The binder, a nanobody (VHH), covered a surface of a BrnT family toxin from Luteibacter that was made up of several strands, adjoining loops and parts of helices, and that mixed nonpolar and charged side chains. The target sequence used may represent one domain of the toxin.

Target sequence: MAIHFEWDETKALANKAKHGVSFRSALAVFLDAHALDRHDKGDHTEDRFVTLGLVQGYLLVVVYTLRHDAVRLISAREATRHEAIPYWKHRSIHARP

Starting nanobody: DVQLVESGGGLVQPGGSLRLSCAASESIIRRNNMAWYRQGPGEQRELVAVIFLYGFTVYADSVKGRFTISRDNAKNMVYLLMSNLRPEDTAVYYCNRRGGSPWGQGTQVTVSS

A model of the two together, with the target as the first chain:
């Protein structure tokens, strides 16, 4: 199944400089079956979505938009301690014993 | 408010097939990555499959190659096609958005010879 991902390279460089996370490495967040999703309705120009998921032992917050046939990355950063609480709580409830 | 209705379960022999259905409101189906979960007797609920808004799918290792999740936005439905069923697949199956509540009542799948 082909997945079309895109981003603005200038924004990707700024994000890496600010947060230490490359957009290419952040793509793995979409493979975390235990990731949590949120819809962000704060902007009238387009809807934004947030996925909180585990990548190589790091919990990331990835913000993206949906285009017709693509996922467009907007930002990626490590989750704060407060943000991590619901991820591990949800995973402990739904993971096999 | 949020209403998730699972259906399509039943009793089936090993090796058989079933298609589960998940009906929900348009706002749920069209705006969320959707998932199927299952809960076996005495077990915690586990993730089975996810379908993303853009059509990408992810499966638990135990069901890869046997189960297929799909979405029909026009009908506000999510499906789980289960093939080559095994006794270990016996569980109540639930659909939901990831991280969502409340849960529906689920649909029972029983695989028994």
């Amino acid at each position: 199944m082909a997945i079309h991902f895109e981003w603005d390279e200038t924004k990707a460089l700024a994000n890496k400089a600010k947060h230490g996370v490359s957009f290419r490495s952040a793509l793995a967040v979409f493979l975390d079956a235990h990731a949590l999703d949120r819809h962000d309705k704060g902007d009238h120009t387009e809807d934004r979505f947030v996925t909180l998921g585990l990548v190589q032992g790091y919990l990331l917050v990835v913000v993206y938009t949906l285009r017709h046939d693509a996922v467009r990355l907007i930002s990626a950063r490590e989750a704060t301690r407060h943000e991590a609480i619901p991820y591990w709580k949800h995973r402990s409830i739904h993971a096999r014993p | 408010d949020v209403q998730l209705v699972e259906s399509g379960g039943g009793l089936v022999q090993p090796g058989g097939s079933l298609r589960l259905s998940c009906a929900a409101s348009e706002s749920i189906i069209r705006r969320n990555n959707m998932a199927w979960y299952r809960q076996g007797p005495g077990e915690q609920r586990e993730l089975v499959a996810v379908i993303f808004l853009y059509g990408f799918t992810v499966y638990a290792d135990s069901v890869k190659g046997r189960f297929t999740i799909s979405r029909d936005n026009a009908k506000n439905m999510v499906y789980l096609l289960m093939s080559n069923l095994r006794p270990e697949d016996t569980a109540v199956y639930y659909c939901n958005r990831r991280g969502g509540s409340p849960w529906g009542q689920g649909t029972q799948v029983t695989v028994s010879s």

All structures, and all gains, losses and neutral effects described here, were estimated by computation rather than measured. Residues were numbered sequentially along each chain, not by an antibody scheme. Each trial altered the working design, the best nanobody up to that point.

## Trial 1: positions 55 and 98

Glycine 55 in CDR2 was changed to serine, and arginine 98 in CDR3 to glycine. Gly55 had grazed target Met1, whereas Arg98 had formed a salt bridge with target Asp37 and hydrogen bonds to the backbone of Asp32, Ala33 and Ala35. Predicted binding was reduced, and the variant could not be placed reliably on the target. Losing the arginine's polar network was a likely cause, although the serine may have contributed.

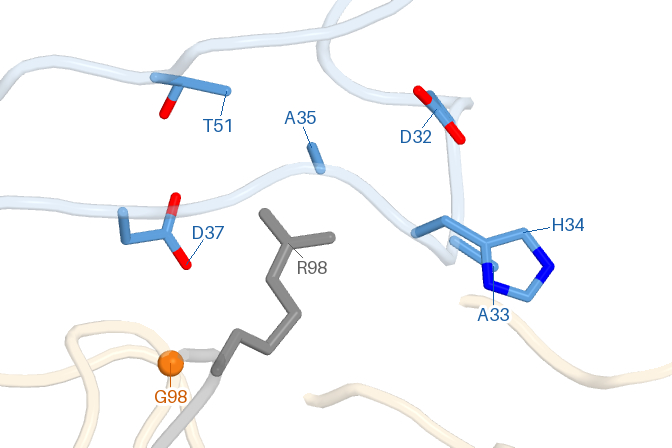
Arginine 98 to glycine, overlaid on the earlier pose near target Asp32 to Asp37, with the old side chain gray, the new residue orange and target residues blue. Only one of the repeated predictions is pictured each time, with dashes for its possible hydrogen bonds; a bond that most other predictions lack is treated as absent in the text.

## Trial 2: positions 31 and 54

Arginine 31 in CDR1 became lysine, and tyrosine 54 in CDR2 became phenylalanine. Arg31 had rested on target His39 and paired with Asp47, while Tyr54 had touched target Ile3 and Val71. Predicted binding was greatly improved, and this became the working design. Phe54 added contacts with target Phe5, Phe30, Tyr64 and Leu66, suggesting that the ring fitted this nonpolar pocket better without a hydroxyl. Lys31 kept target His39 but lost the salt bridge and lay near the like-charged Lys41. Binder Asn33 and Tyr37 gained hydrogen bonds to target Tyr64 and His90, respectively.

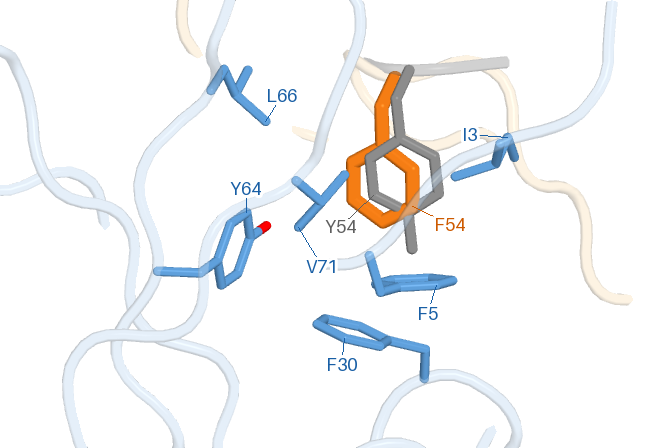
Tyrosine 54 to phenylalanine among target Ile3, Phe5, Phe30, Tyr64, Leu66 and Val71.

## Trial 3: position 54

Phenylalanine 54, seated in that pocket, was returned to tyrosine. The substitution was predicted to destabilize the complex strongly. The tyrosine kept target Ile3, Leu66 and Val71 but lost Phe5, Phe30 and Tyr64. Because Lys31 remained, this reversal isolated the benefit of Phe54, probably that it spared the cost of burying a hydroxyl.

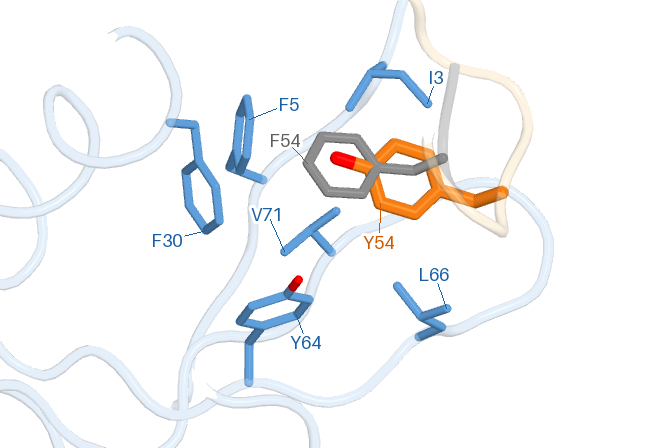
Phenylalanine 54 to tyrosine, with target Ile3, Phe5, Phe30, Tyr64, Leu66 and Val71.

## Trial 4: positions 56 and 98

Phenylalanine 56 in CDR2, which lay against target Phe30 and Leu31, was changed to valine, and arginine 98, the partner of target Asp37, to serine. The pair was expected to hurt considerably. No dependable binding geometry emerged. Both new side chains were probably too short to replace the original contacts.

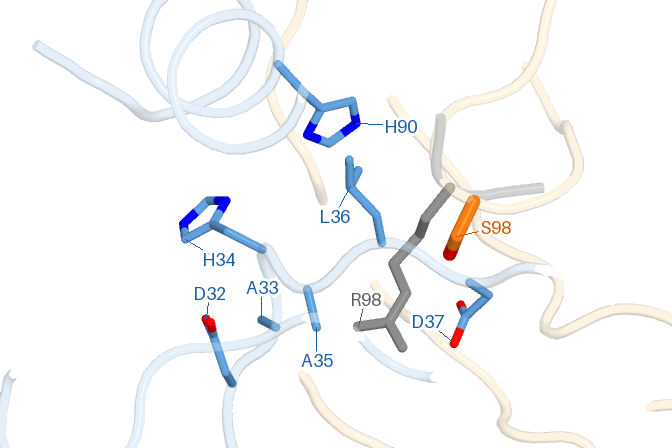
Arginine 98 to serine, overlaid on the earlier pose beside target Asp32 to Asp37.

## Trial 5: positions 52 and 98

The substitutions were phenylalanine 52 to serine, at a CDR2 contact with target Phe30, and arginine 98 to tyrosine, beside the target's Asp32 to Ala35 loop. Predicted binding was sharply reduced, and the arrangement of the complex was uncertain. Serine offered little nonpolar surface, and tyrosine lacked arginine's charge; either could have been responsible.

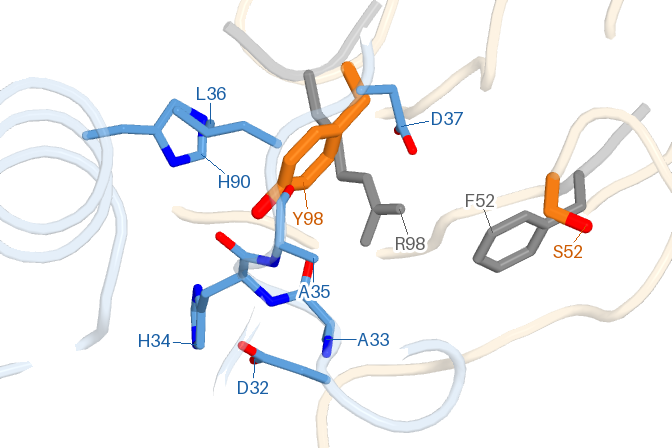
Arginine 98 to tyrosine and phenylalanine 52 to serine, overlaid on the earlier pose with target Asp32 to Asp37.

## Trial 6: positions 31 and 99

Lysine 31, on target His39, was changed to threonine. Glycine 99 in CDR3, in faint contact with target Leu36 and His90, became phenylalanine. Together they were predicted to destabilize the complex markedly. Thr31 still touched target His39 and Phe99 met Leu36 and Pro86, but binder Asn33 lost its hydrogen bond to target Tyr64. These changes did not clearly explain so large a loss.

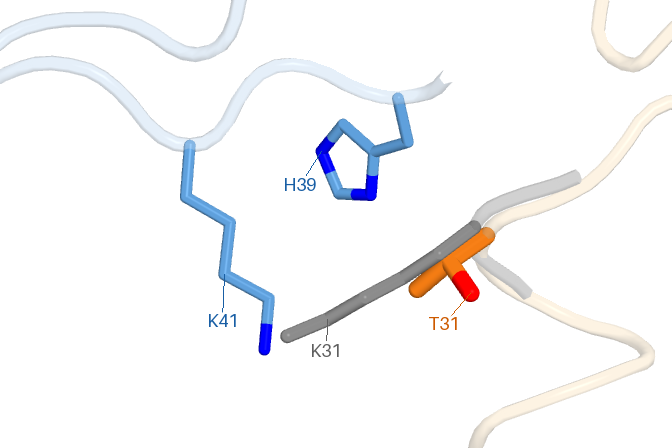
Lysine 31 to threonine near target His39 and Lys41.

## Trial 7: positions 52 and 98

Phenylalanine 52 and arginine 98, which engaged target Phe30 and Asp37 respectively, were both changed to glutamine. This was expected to hurt substantially. Gln52 hydrogen-bonded to the target's Phe30 backbone, and Gln98 to that of Ala33 and Ala35. However, the ring packing and salt bridge disappeared, as did side-chain hydrogen bonds from binder Asn33 and Tyr37. Neutral amides apparently could not make up for these losses.

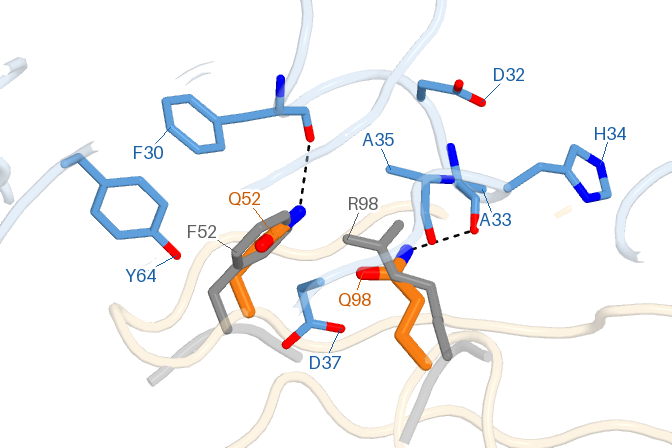
Glutamine replacing arginine 98 and phenylalanine 52, with target Phe30, Asp32 to Ala35 and Asp37.

## Trial 8: position 52

Phenylalanine 52, on target Phe30, was changed to isoleucine. Predicted binding was reduced. Ile52 scarcely reached that residue, and binder Phe54 lost target Tyr64 and Leu66. Hydrophobicity alone seemed insufficient here, and the ring may also have helped to position Phe54.

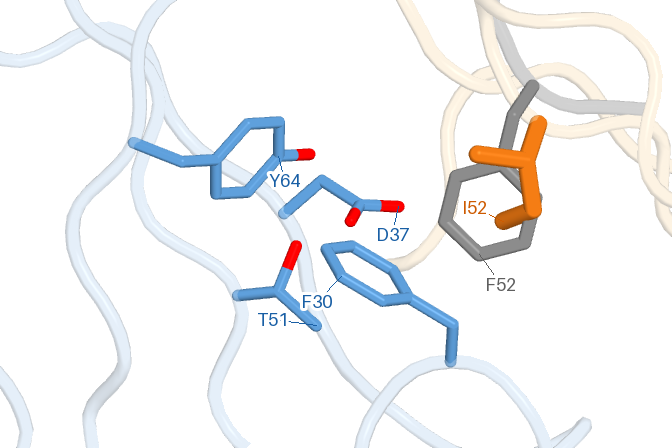
Phenylalanine 52 to isoleucine near target Phe30, Asp37, Thr51 and Tyr64.

## Trial 9: positions 32 and 33

In CDR1, asparagine 32 became tyrosine and asparagine 33 became alanine. Asn32 had made no persistent contact, while Asn33 had hydrogen-bonded to target Asp37 and Tyr64. The pair was expected to help and was carried forward. Tyr32 lay along target Asp37, Arg38 and His39, Ala33 only brushed Asp37, and binder Val50 gained contact with target Ala33. The added packing may have outweighed the lost hydrogen bonds, though neither substitution was tested alone.

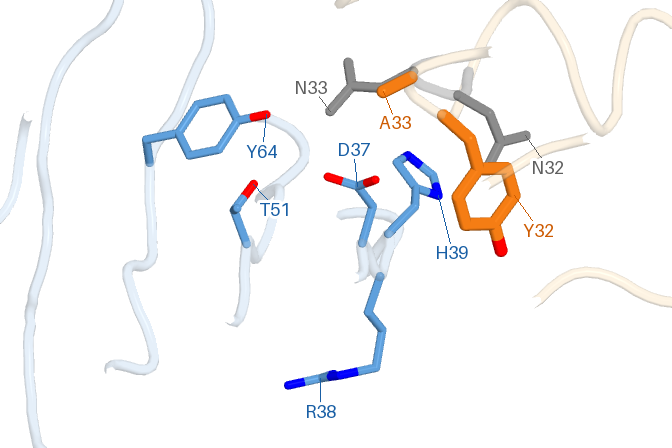
Asparagine 33 to alanine and asparagine 32 to tyrosine, with target Asp37, Arg38, His39 and Tyr64.

## Trial 10: position 55

Glycine 55, which lightly touched target Ile3, was changed to valine. This substitution was predicted to destabilize the complex severely, and no trustworthy model of it was obtained. The CDR2 turn may have needed a backbone conformation accessible to glycine, or lacked room for a side chain.

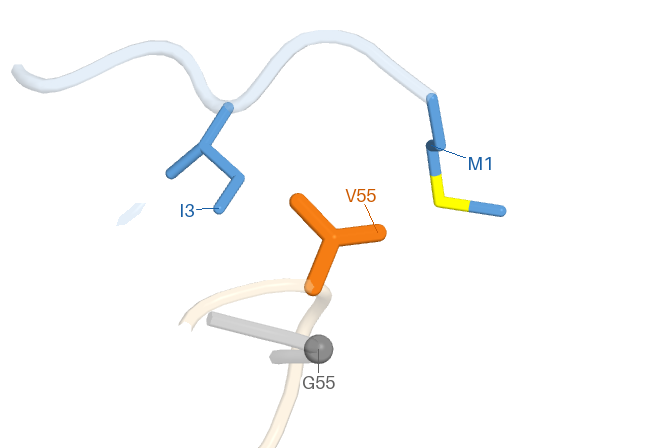
Glycine 55 to valine, overlaid on the earlier pose near target Met1 and Ile3.

## Trial 11: positions 32 and 33

Tyrosine 32, lying along target Asp37 to His39, became leucine, and alanine 33, just touching target Asp37, became aspartate. Predicted binding was greatly reduced. The nanobody's placement was unresolved, but plausible causes were loss of the flat ring and repulsion between the new aspartate and target Asp37.

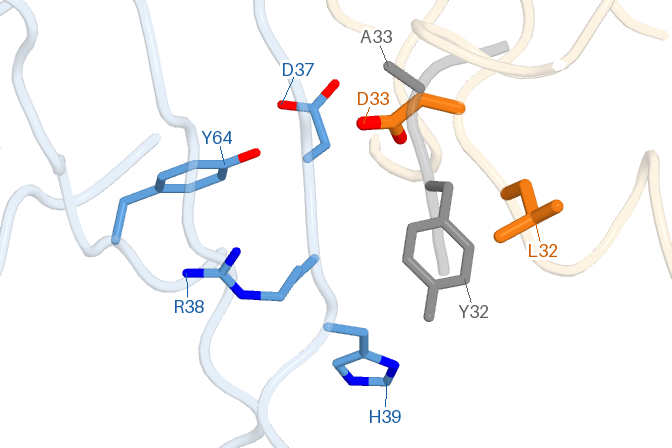
Tyrosine 32 to leucine and alanine 33 to aspartate, with target Asp37, Arg38, His39 and Tyr64.

## Trial 12: positions 31 and 54

Lysine 31, on target His39, was returned to arginine, and phenylalanine 54, in the nonpolar pocket, became lysine. The combination was expected to hurt badly and gave no reliable complex. Since the starting design had accommodated Arg31, a charge in the pocket was the likelier cause.

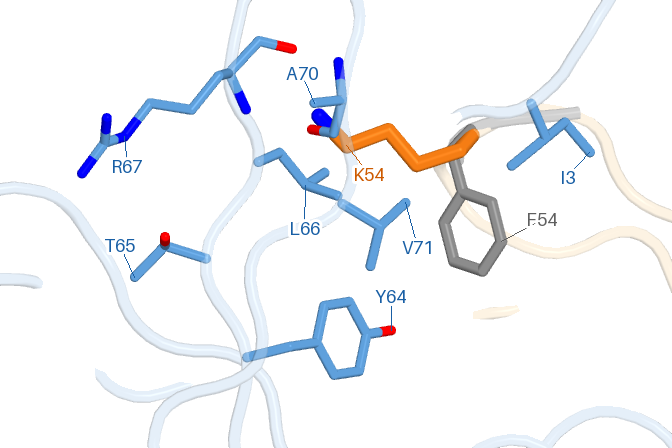
Phenylalanine 54 to lysine, overlaid on the earlier pose near target Ile3, Tyr64, Leu66 and Val71.

## Trial 13: positions 31 and 50

Lysine 31 and CDR2 valine 50, which touched target His39 and Ala33 respectively, were both changed to asparagine. Predicted binding was much reduced. Asn31 retained its contact, but Asn50 made no lasting one; binder Tyr32 also lost target Asp37, and binder Phe54 lost target Phe5. A polar group at 50 may have loosened the surrounding packing, although an effect of Asn31 could not be excluded.

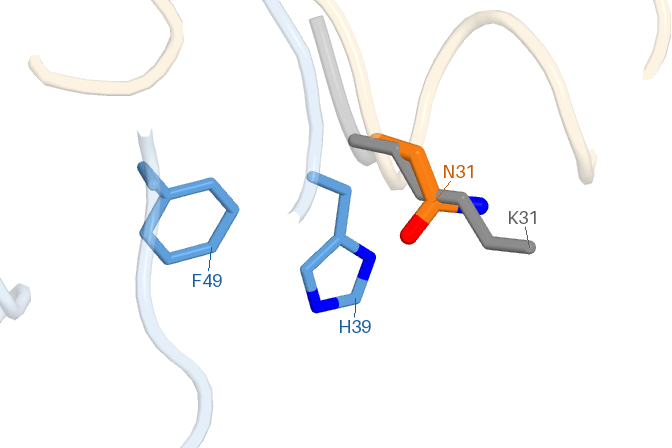
Lysine 31 to asparagine beside target His39 and Phe49.

## Trial 14: positions 52 and 56

Phenylalanine 52 was changed to aspartate and phenylalanine 56 to tyrosine. Both had touched target Phe30, with Phe56 also covering Ile3 and Leu31. The pair was predicted to destabilize the complex strongly, leaving the binding mode undetermined. Both substitutions brought polar groups to a nonpolar surface, and the charged aspartate was perhaps the more costly.

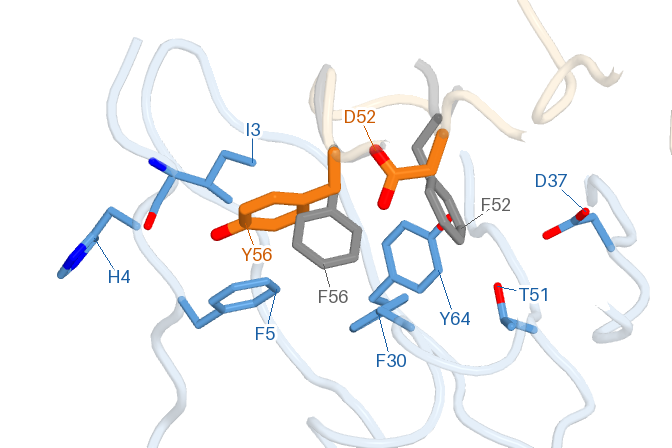
Phenylalanine 56 to tyrosine and phenylalanine 52 to aspartate, overlaid on the earlier pose with target Ile3, Phe5, Phe30 and Asp37.

## Trial 15: positions 32 and 54

Tyrosine 32, along target Asp37 to His39, became phenylalanine, and phenylalanine 54, in the pocket, became tryptophan. Predicted binding was essentially unchanged, and the working design was retained. Phe32 kept the same contacts, and Trp54 kept all but target Phe5, while binder Phe56 lost target Ile3. Unless opposing effects cancelled, the hydroxyl at 32 was dispensable and the pocket tolerated a larger ring.

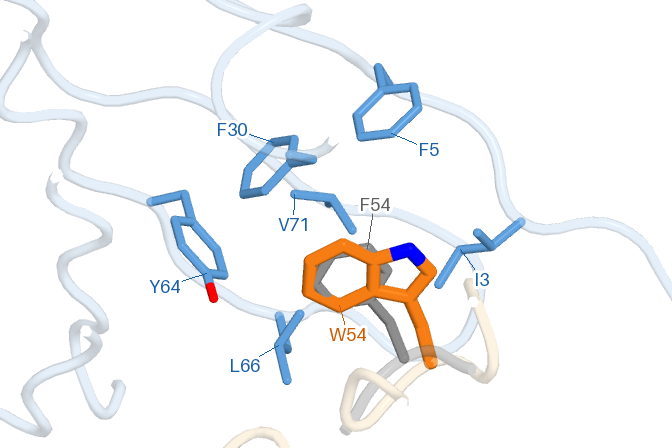
Phenylalanine 54 to tryptophan among target Ile3, Phe5, Phe30, Tyr64, Leu66 and Val71.

## Trial 16: positions 31 and 52

Lysine 31, on target His39, was changed to arginine, and phenylalanine 52, on target Phe30, to valine. These were expected to hurt. Arg31 kept target His39 without recovering its original salt bridge, and Val52 had no sustained target contact. The resemblance to the isoleucine variant suggested that losing the ring mattered, though the arginine's share was unknown.

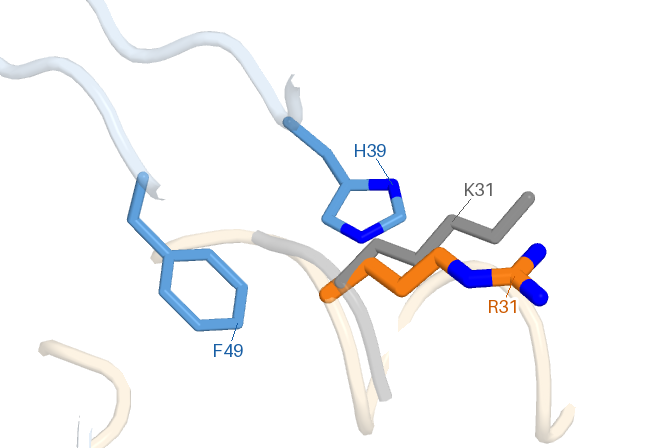
Lysine 31 to arginine beside target His39 and Phe49.

## Trial 17: positions 31 and 54

Lysine 31, against target His39, again became arginine, while the pocket residue phenylalanine 54 became aspartate. Predicted binding was severely reduced, and the complex could not be modelled with confidence. Taken with the lysine variant, this suggested that the pocket disfavored charge of either sign.

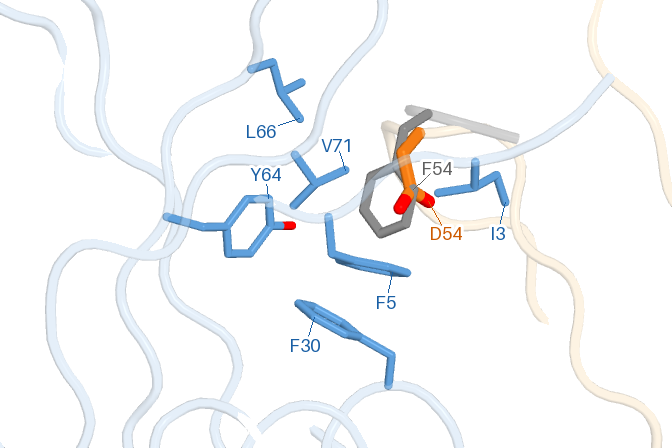
Phenylalanine 54 to aspartate, overlaid on the earlier pose with target Ile3, Phe5, Phe30, Tyr64, Leu66 and Val71.

## Trial 18: position 52

Phenylalanine 52, against target Phe30, was changed to tyrosine. The substitution was predicted to stabilize the complex and entered the working design. Tyr52 preserved the packing and added a hydrogen bond to the backbone of target Phe30. In contrast to position 54, a hydroxyl here found a partner, which probably repaid the cost of shedding its water.

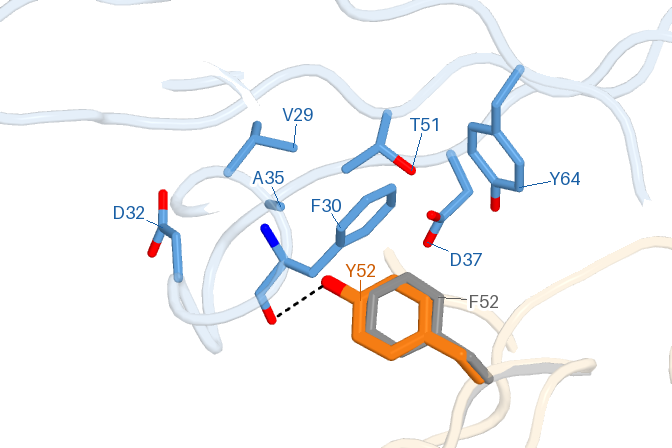
Phenylalanine 52 to tyrosine near target Val29, Phe30, Asp32 and Ala35.

## Trial 19: positions 33 and 99

Alanine 33 became tyrosine and glycine 99 became glutamate. Ala33 had skimmed target Asp37, and Gly99 target Leu36 and His90. The pair was expected to hurt greatly, and no credible placement was found. The larger side chains may have crowded the interface, or the glutamate may have competed for neighboring binder Arg98.

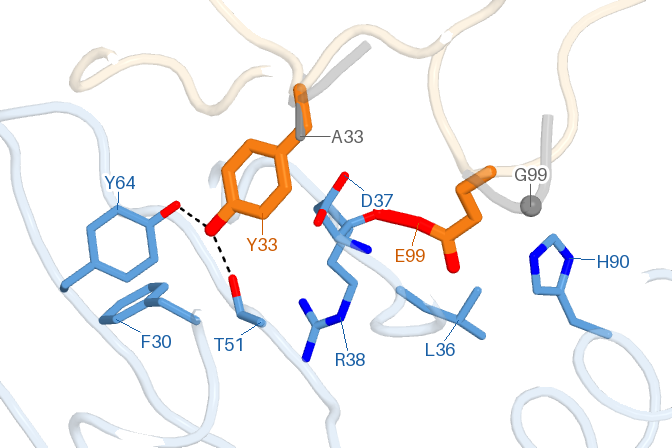
Alanine 33 to tyrosine and glycine 99 to glutamate, overlaid on the earlier pose near target Leu36, Asp37, Tyr64 and His90.

## The resulting design

The best design came from trial 18 and differed from the start by Lys31, Tyr32, Ala33, Tyr52 and Phe54. Its predicted binding was greatly improved over the starting nanobody, and its interface was modelled with confidence.

Final sequence: DVQLVESGGGLVQPGGSLRLSCAASESIIRKYAMAWYRQGPGEQRELVAVIYLFGFTVYADSVKGRFTISRDNAKNMVYLLMSNLRPEDTAVYYCNRRGGSPWGQGTQVTVSS

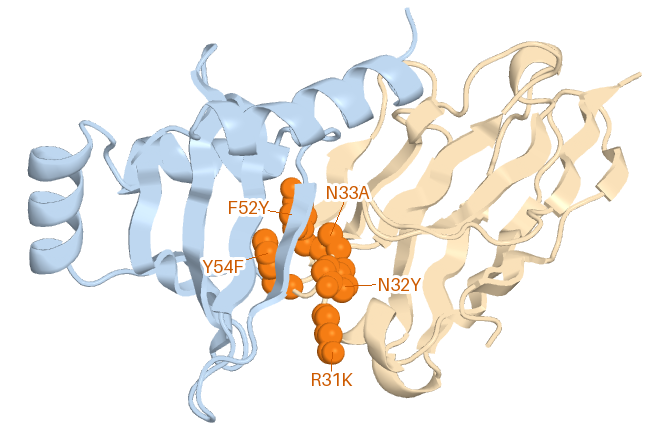
The whole final complex, with the target pale blue, the binder pale orange and side chains differing from the start as orange spheres.

## Preferences of the target

The predictions favored an aromatic CDR2 on the target's nonpolar patch. At binder position 54, phenylalanine suited the pocket of target Ile3, Phe5, Phe30, Tyr64, Leu66 and Val71, and tryptophan appeared tolerable. Position 52 favored tyrosine, which combined ring packing with a hydrogen bond to the target's Phe30 backbone. Binder Val50, Leu53, Phe56 and Val58 extended this nonpolar contact, and position 55 was best left as glycine.

On the polar side, the predictions supported keeping binder Arg98 against target Asp37 and the nearby loop backbone, although it was only ever replaced alongside another residue. They also favored a ring at binder position 32, paired with alanine at 33, along target Asp37 to His39; the preference at 31 remained unresolved. Framework residues, including binder Tyr37 and Trp103, covered target His90 and His94 but were not varied.

The predictions argued against tyrosine or a charge at binder position 54, and against branched aliphatic side chains at 52 or 55. On the weaker evidence of paired substitutions, they also disfavored a polar residue at 50, acidic residues at 33 or 52, and bulky ones at 33 or 99.